Interviewer: The starting design is an 89-residue minibinder: SEELIAIAANSDDKQEVLRAIAHLAYDFVSEDDESVASVDKQAFEDEVGELAFAAVEENDDQGGNLEEDMSAFKELFLEALEKLLQQQQ

Its target is a nitroreductase from Rhodococcus: MSTMVSEQTKARIQHDLDARFGRFGVWLYRVTRGRIVRPWGRRVLVLTTRGRRTGMARSVLLQYFPDGTDRIVVAANSGRPTHPAWYHNLTATPEATVEVDGHTLTVRAVELTDAEAKHWWPRVVAIAPSYAKVPERTTRRIPLIRLVPVV

The two are predicted to dock like this:
Amino acid sequence: MSTMVSEQTKARIQHDLDARFGRFGVWLYRVTRGRIVRPWGRRVLVLTTRGRRTGMARSVLLQYFPDGTDRIVVAANSGRPTHPAWYHNLTATPEATVEVDGHTLTVRAVELTDAEAKHWWPRVVAIAPSYAKVPERTTRRIPLIRLVPVV
Amino acid sequence: SEELIAIAANSDDKQEVLRAIAHLAYDFVSEDDESVASVDKQAFEDEVGELAFAAVEENDDQGGNLEEDMSAFKELFLEALEKLLQQQQ
């Protein structure tokens, strides 16, 4: 068993894959015109934010929860102890772009208040039960963000 | 390839879609990674296909979320790569 070489190679592949899976997910969504998620019934969008430090566009694939024409997204970051980069980007620059249902929209991000998030959380869990595990993995509050289309 | 993208976009068969995604992910990741590129592509697709089939057969109605789905796929991807890299050493 070649554990030393294999472990170093695995660790490097893991780091590279983490960085690349975000880009791969966005690429796949775009080339399939968003149809990739049909068999799982997920409502998914691509959110593009302006990087807080660099000013460069950053795209991420997110599940969303509809509320009329608004779309709620969850800053779960898989239960990690830090907020996802896109949340910080939206805090700095709340105007962003969403690709969804074959369309590109300009949106403004509005964070739900604690009271609103408390009311919304059961709806998130009802639609996507595995989100219930996210608060078990971390002590940070899990922000919910309303993406409001700009006319 | 366009054929794999069409399968990923249009198939209602979760296993077929997962195999297409695995193939596309391998191509996407391996372009700049010699360690990944050293793994036989067909063997990789077969291994991911076997793992995905087992996962679908156990319980595919648990109601997850996108992050969990992507995490599960990443785990399958890494497991397949690890197994095949060990066999090549």
């Amino acid at each position: 068993m070649s554990t030393m070489v294999s472990e170093q190679t695995k660790a490097r592949i893991q780091h590279d894959l983490d960085a690349r899976f975000g880009r791969f997910g966005v690429w796949l969504y775009r080339v399939t015109r968003g149809r990739i998620v049909r068999p799982w019934g997920r409502r998914v969008l691509v959110l593009t934010t302006r990087g807080r430090r660099t000013g460069m566009a950053r795209s991420v694939l997110l599940q969303y929860f509809p509320d009329g024409t608004d779309r709620i997204v969850v800053a779960a970051n898989s239960g990690r102890p830090t907020h996802p980069a896109w949340y910080h980007n939206l805090t700095a620059t709340p105007e962003a772009t969403v690709e969804v249902d074959g369309h590109t929209l300009t949106v403004r991000a509005v964070e739900l208040t604690d009271a609103e998030a408390k009311h919304w959380w059961p709806r998130v869990v009802a639609i996507a039960p595995s989100y219930a595990k996210v608060p078990e993995r971390t002590t940070r509050r899990i922000p919910l963000i309303r993406l409001v289309p700009v006319v | 390839s366009e054929e794999l993208i069409a399968i990923a976009a249009n198939s209602d068969d979760k296993q077929e879609v997962l195999r297409a995604i695995a193939h596309l992910a391998y191509d996407f990741v391996s372009e700049d990674d010699e360690s990944v590129a050293s793994v036989d592509k067909q063997a990789f697709e077969d291994e991911v296909g076997e793992l995905a089939f087992a996962a679908v057969e156990e319980n595919d109605d648990q109601g997850g979320n996108l992050e969990e789905d992507m995490s599960a796929f990443k785990e399958l991807f890494l497991e397949a790569l690890e197994k095949l890299l060990q066999q090549q050493q």

How does the binder sit?

Designer: Its first two helices cover the target's hydrophobic F24, W27 and W40, with polar links to R35 and R38. Helix 5 reaches target L17, F21 and the strand residues around L61, while the preceding loop hydrogen-bonds to target S130. Structures and outcomes alike are computed, so every verdict comes from a modelled interface rather than an experiment.

Interviewer: What does F28D+L78S do?

Designer: This mutant is a far poorer predicted binder than the start, our reference. In helix 2, F28 lies against target R23, F24 and W27, whereas aspartate pairs with R20. In helix 5, serine hardly reaches target Q14 and L17. The new salt bridge probably cannot repay the lost packing.

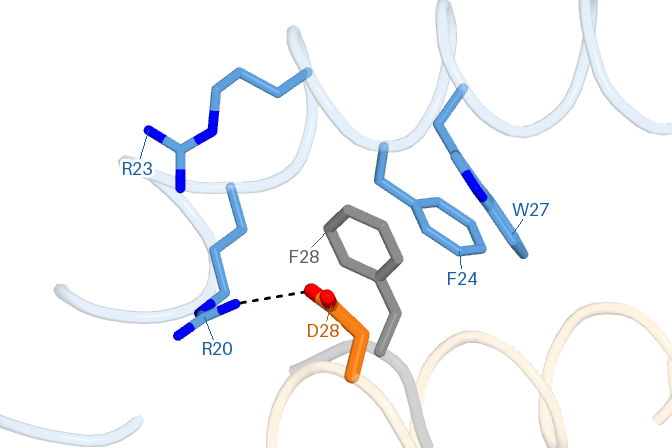
F28D beside target R20, R23, F24 and W27, with the old side chain gray, the new one orange and target residues blue. Here and below, any dashes link polar atoms that lie close in one sampled model; the text follows the consensus of the predictions, so the two can differ.

Interviewer: And A9D+S35Y?

Designer: Predicted affinity is much lower. Aspartate in helix 1 forms salt bridges with target R35 and R38, but hydrogen bonds from binder positions 9 to 11 disappear. Tyrosine in helix 3 rests against target R12, replacing serine's hydrogen bond. Either substitution could be responsible.

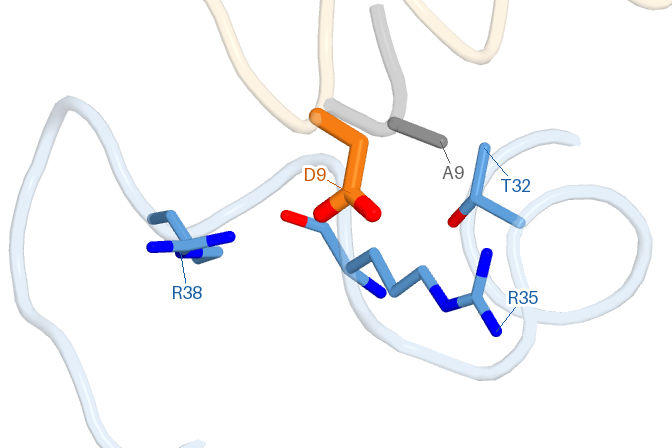
A9D with target T32, R35 and R38.

Interviewer: What about V29R+E67Q?

Designer: The calculation strongly disfavors it. Arginine in helix 2 brings positive charge near target R20 and R23, probably causing repulsion. Glutamine in helix 5 loses glutamate's hydrogen bonds to target S78, and binder N65 loses its bonds to target S130.

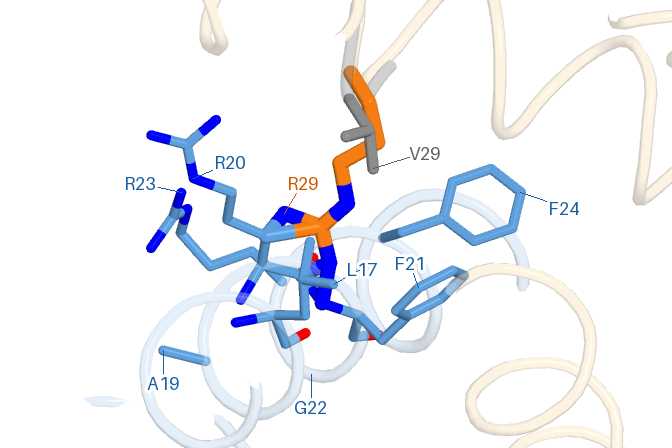
V29R among target L17, R20, F21, R23 and F24.

Interviewer: How does V56F+S71Q fare?

Designer: It is a better predicted binder and becomes the reference. In helix 4, valine has no stable partner, while phenylalanine reaches target W40. Position 71 stays out of steady contact, so the aromatic pairing is the likelier cause, though it is not isolated. Binder E68 also switches from target R137 to S130.

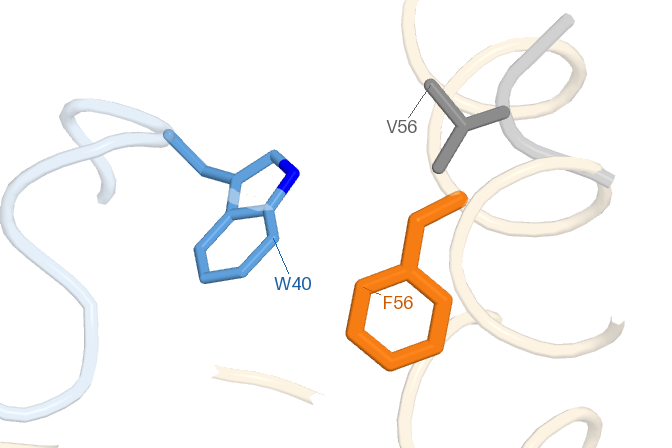
V56F near target W40, with the old binder laid onto the new pose.

Interviewer: What happens with V29F?

Designer: Predicted affinity is higher, and this substitution is carried forward. Valine touches target R20 in the reference. Phenylalanine keeps that contact and its backbone hydrogen bond while adding target L17, F21 and F24, apparently filling a hydrophobic space that valine leaves open.

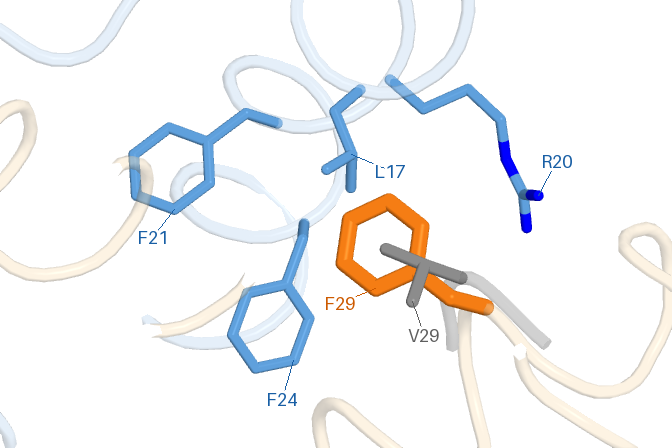
V29F with target L17, R20, F21 and F24.

Interviewer: And F56D?

Designer: It is a much poorer predicted binder. Aspartate gives up the ring's contact with target W40, and binder A9 and S11 lose backbone hydrogen bonds. This suggests that position 56 matters, and that a short, charged side chain is a poor partner for the tryptophan.

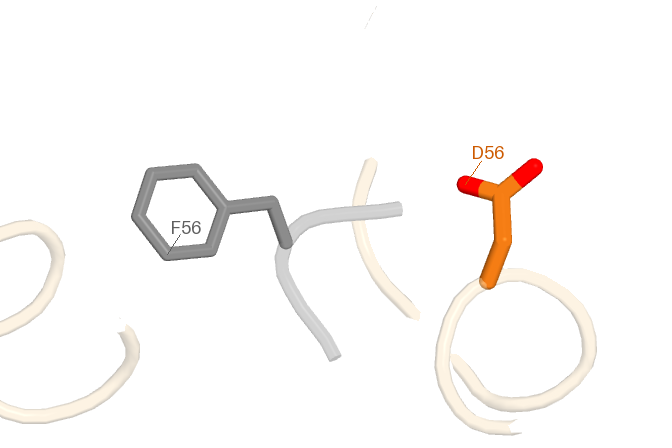
F56D, with the old binder laid onto the new pose and no target residue close enough to draw.

Interviewer: What comes of D33W+F77M?

Designer: Predicted affinity is about the same, so the reference stays. Tryptophan in the loop replaces a like-charge approach to target D16 with a hydrogen bond and packing. In helix 5, methionine touches target F21 instead of L17. Losses elsewhere, including binder F29's backbone bond to target R20, may offset any gain.

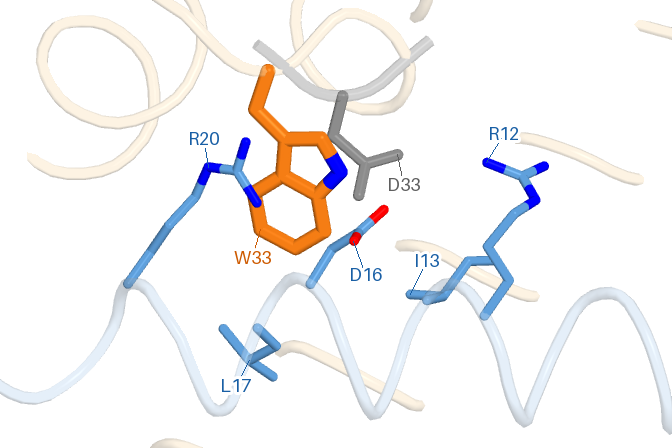
D33W near target R12, I13, D16, L17 and R20.

Interviewer: How about A9Q+L18I?

Designer: It is heavily disfavored by the calculation. Glutamine bonds to the backbone of target T32 but loses alanine's backbone bonds to R35 and R38. Isoleucine in helix 2 loses leucine's contact with target W40. Size at 9 and branching at 18 are both plausible causes.

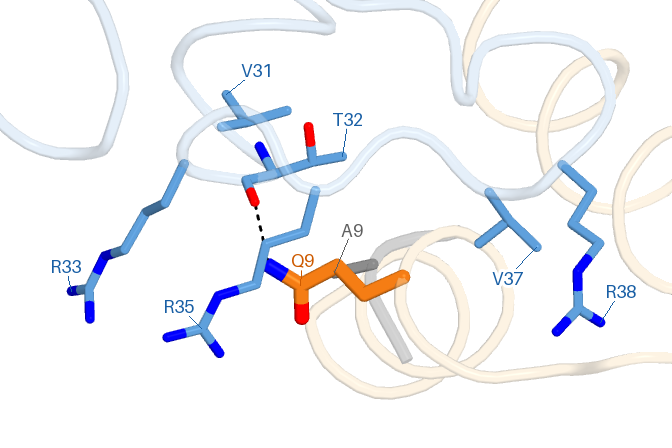
A9Q beside target V31, T32, R35 and R38.

Interviewer: And D33H?

Designer: The prediction is essentially unchanged, and the reference holds. Histidine removes the negative charge near target D16 and touches L17, while binder F29 again loses its backbone bond to target R20. Position 33 seems tolerant.

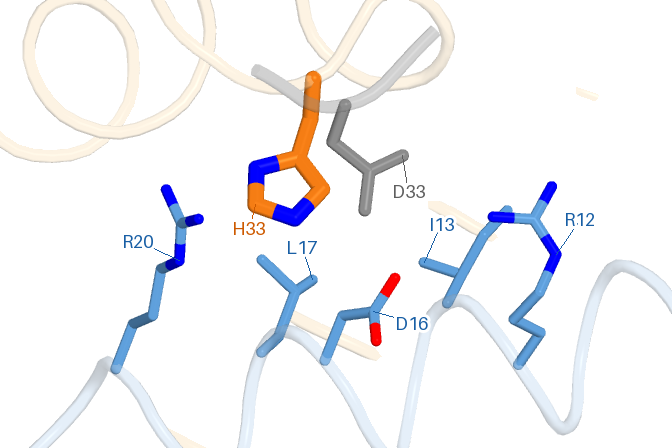
D33H near target R12, I13, D16, L17 and R20.

Interviewer: What does K74Y+F77W give?

Designer: A far poorer predicted binder. Tyrosine in helix 5 adds packing and a hydrogen bond to the backbone of target Q14, but sacrifices lysine's salt bridge with target D18. Tryptophan keeps position 77 against target L17. The lost charge pair is a reasonable suspect, though added bulk could contribute.

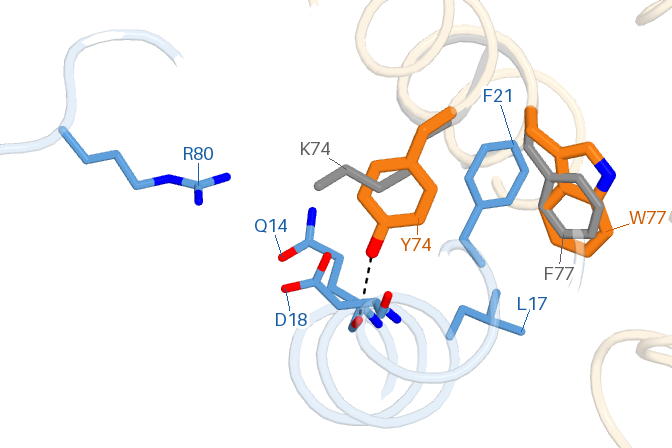
K74Y+F77W with target Q14, L17, D18, F21 and R80.

Interviewer: Where does A25L+Q62W land?

Designer: Its predicted affinity is lower. Leucine in helix 2 adds target F21 to alanine's contact with F24, and tryptophan in helix 4 reaches target W40, where glutamine only grazes P129 and K133. However, binder K14, F28 and F29 lose contacts with target aromatics, so the larger residues may displace their neighbors.

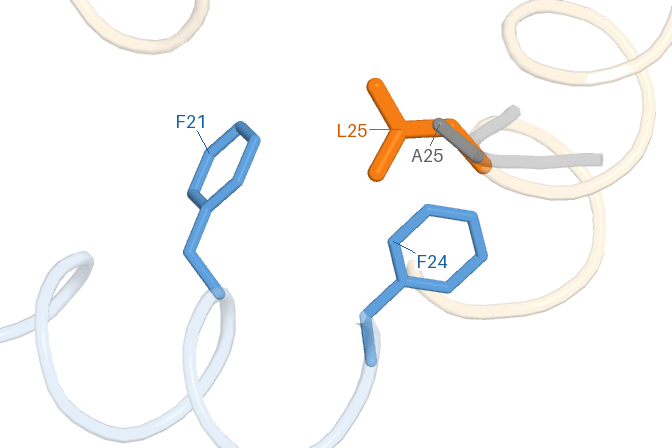
A25L beside target F21 and F24.

Interviewer: And L24R+D32R?

Designer: The calculation disfavors this helix 2 pair by a wide margin. Binder R24 trades leucine's contact with target F24 for L28, and binder R32 lies against target R20, which aspartate only skims. Binder A9 and N10 lose hydrogen bonds to target R35. Positive charge may suit neither the hydrophobic patch nor its arginine border.

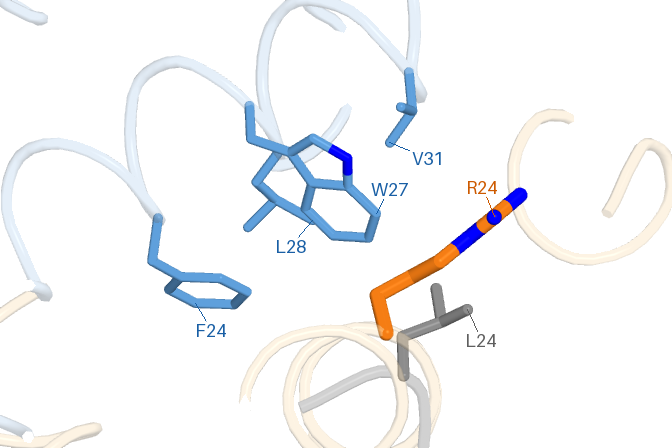
L24R with target F24, W27, L28 and V31.

Interviewer: What about E57Y+K74Y?

Designer: Predicted affinity is far lower. In helix 4, Y57 engages target W40, which glutamate scarcely reaches, but binder K14 and F56 lose their hold on it. Y74 again lacks the salt bridge to target D18. Both mutants carrying K74Y fare badly, which implicates it without isolating it.

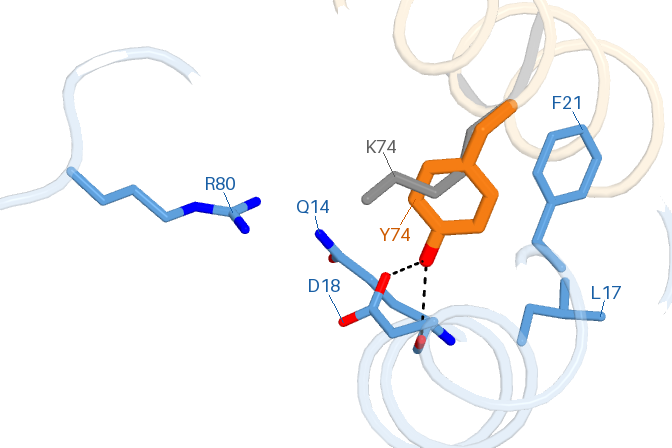
K74Y near target Q14, L17, D18, F21 and R80.

Interviewer: How does E67Y do?

Designer: It makes a much poorer predicted binder. Glutamate hydrogen-bonds to the backbone and side chain of target S78, whereas tyrosine merely brushes L61. Binder G63 also loses its backbone pairing with target S130. Since glutamine loses the S78 bonds too, this site seems to prefer a carboxylate.

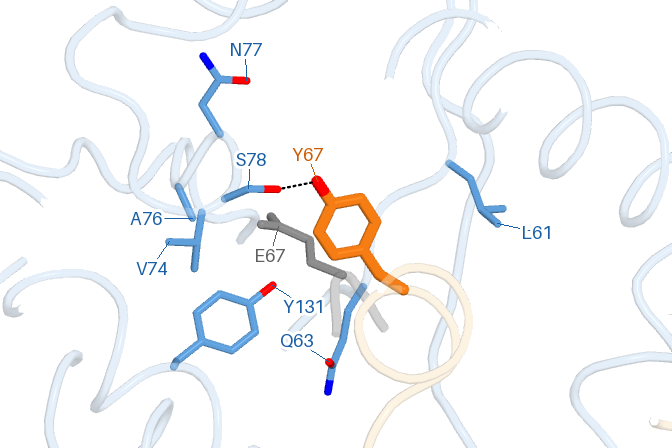
E67Y among target L61, Q63, N77, S78 and Y131.

Interviewer: And D32G+F73E?

Designer: It is disfavored by the calculation. The direct contacts explain little: position 32 still skims target R20, and position 73 still meets target F21. Glycine may loosen helix 2, or glutamate may sit poorly against the ring. Binder F28 and F56 also lose target W27 and W40, respectively.

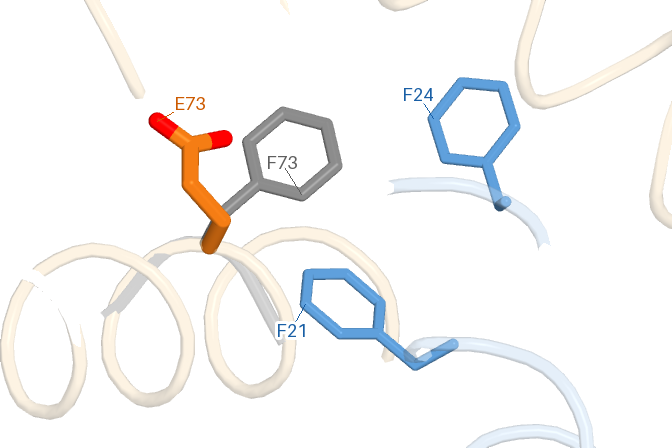
F73E beside target F21 and F24.

Interviewer: What happens with L66F+L76A?

Designer: The calculation favors it, and it becomes the reference. At the start of helix 5, phenylalanine keeps leucine's contacts with target V44, L61 and Q63 and exchanges L62 for R42. Its ring may fit better against the strands and that arginine. Binder position 76 has no lasting target contact either way, but an indirect contribution remains possible.

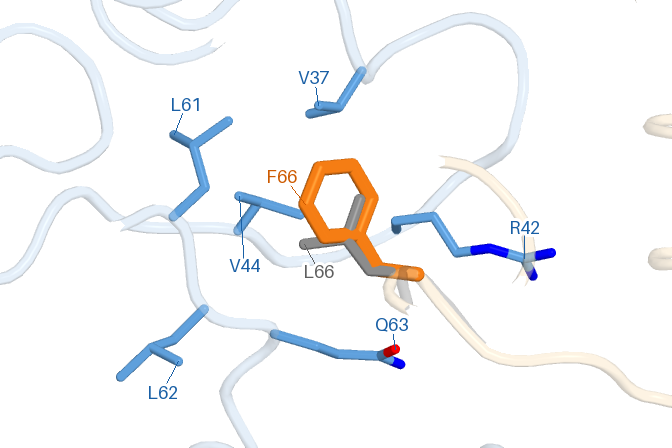
L66F with target V37, R42, V44, L61, L62 and Q63.

Interviewer: Which design is best overall?

Designer: The one carrying V29F+V56F+L66F+S71Q+L76A, a far better predicted binder than the start: SEELIAIAANSDDKQEVLRAIAHLAYDFFSEDDESVASVDKQAFEDEVGELAFAAFEENDDQGGNFEEDMQAFKEAFLEALEKLLQQQQ

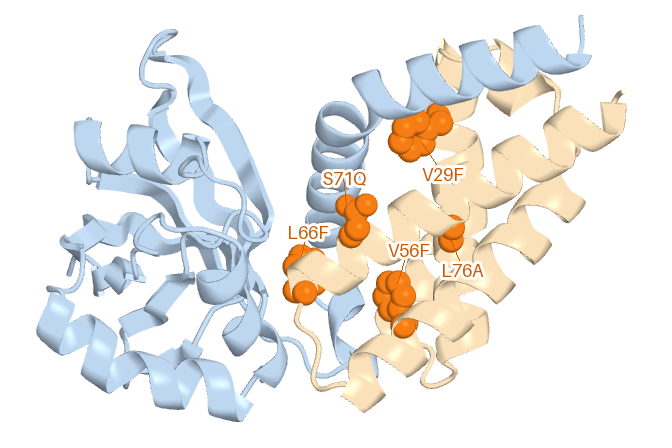
The whole final complex, with the target pale blue, the binder pale orange and side chains that differ from the start as orange spheres.

Interviewer: What does this target want from a binder?

Designer: The predictions favor hydrophobic coverage bordered by specific polar contacts. Phenylalanine suits binder position 29, against target L17, R20 and F21, and position 56, against target W40. It probably also suits position 66, on the target's strands. Binder I21, L24, F28 and F73 supply further nonpolar packing around target F21, F24 and W27.

Among polar contacts, glutamate at binder 67, facing target S78, has the clearest support. Paired substitutions also suggest keeping lysine at 74 for target D18, and a small residue at 9 so that the backbone can bond to target R35 and R38. Binder position 33 has room for variation.

The predictions argue against putting charge on the hydrophobic face, placing arginine beside the target's arginines, or adding bulk that gains a contact by displacing established ones.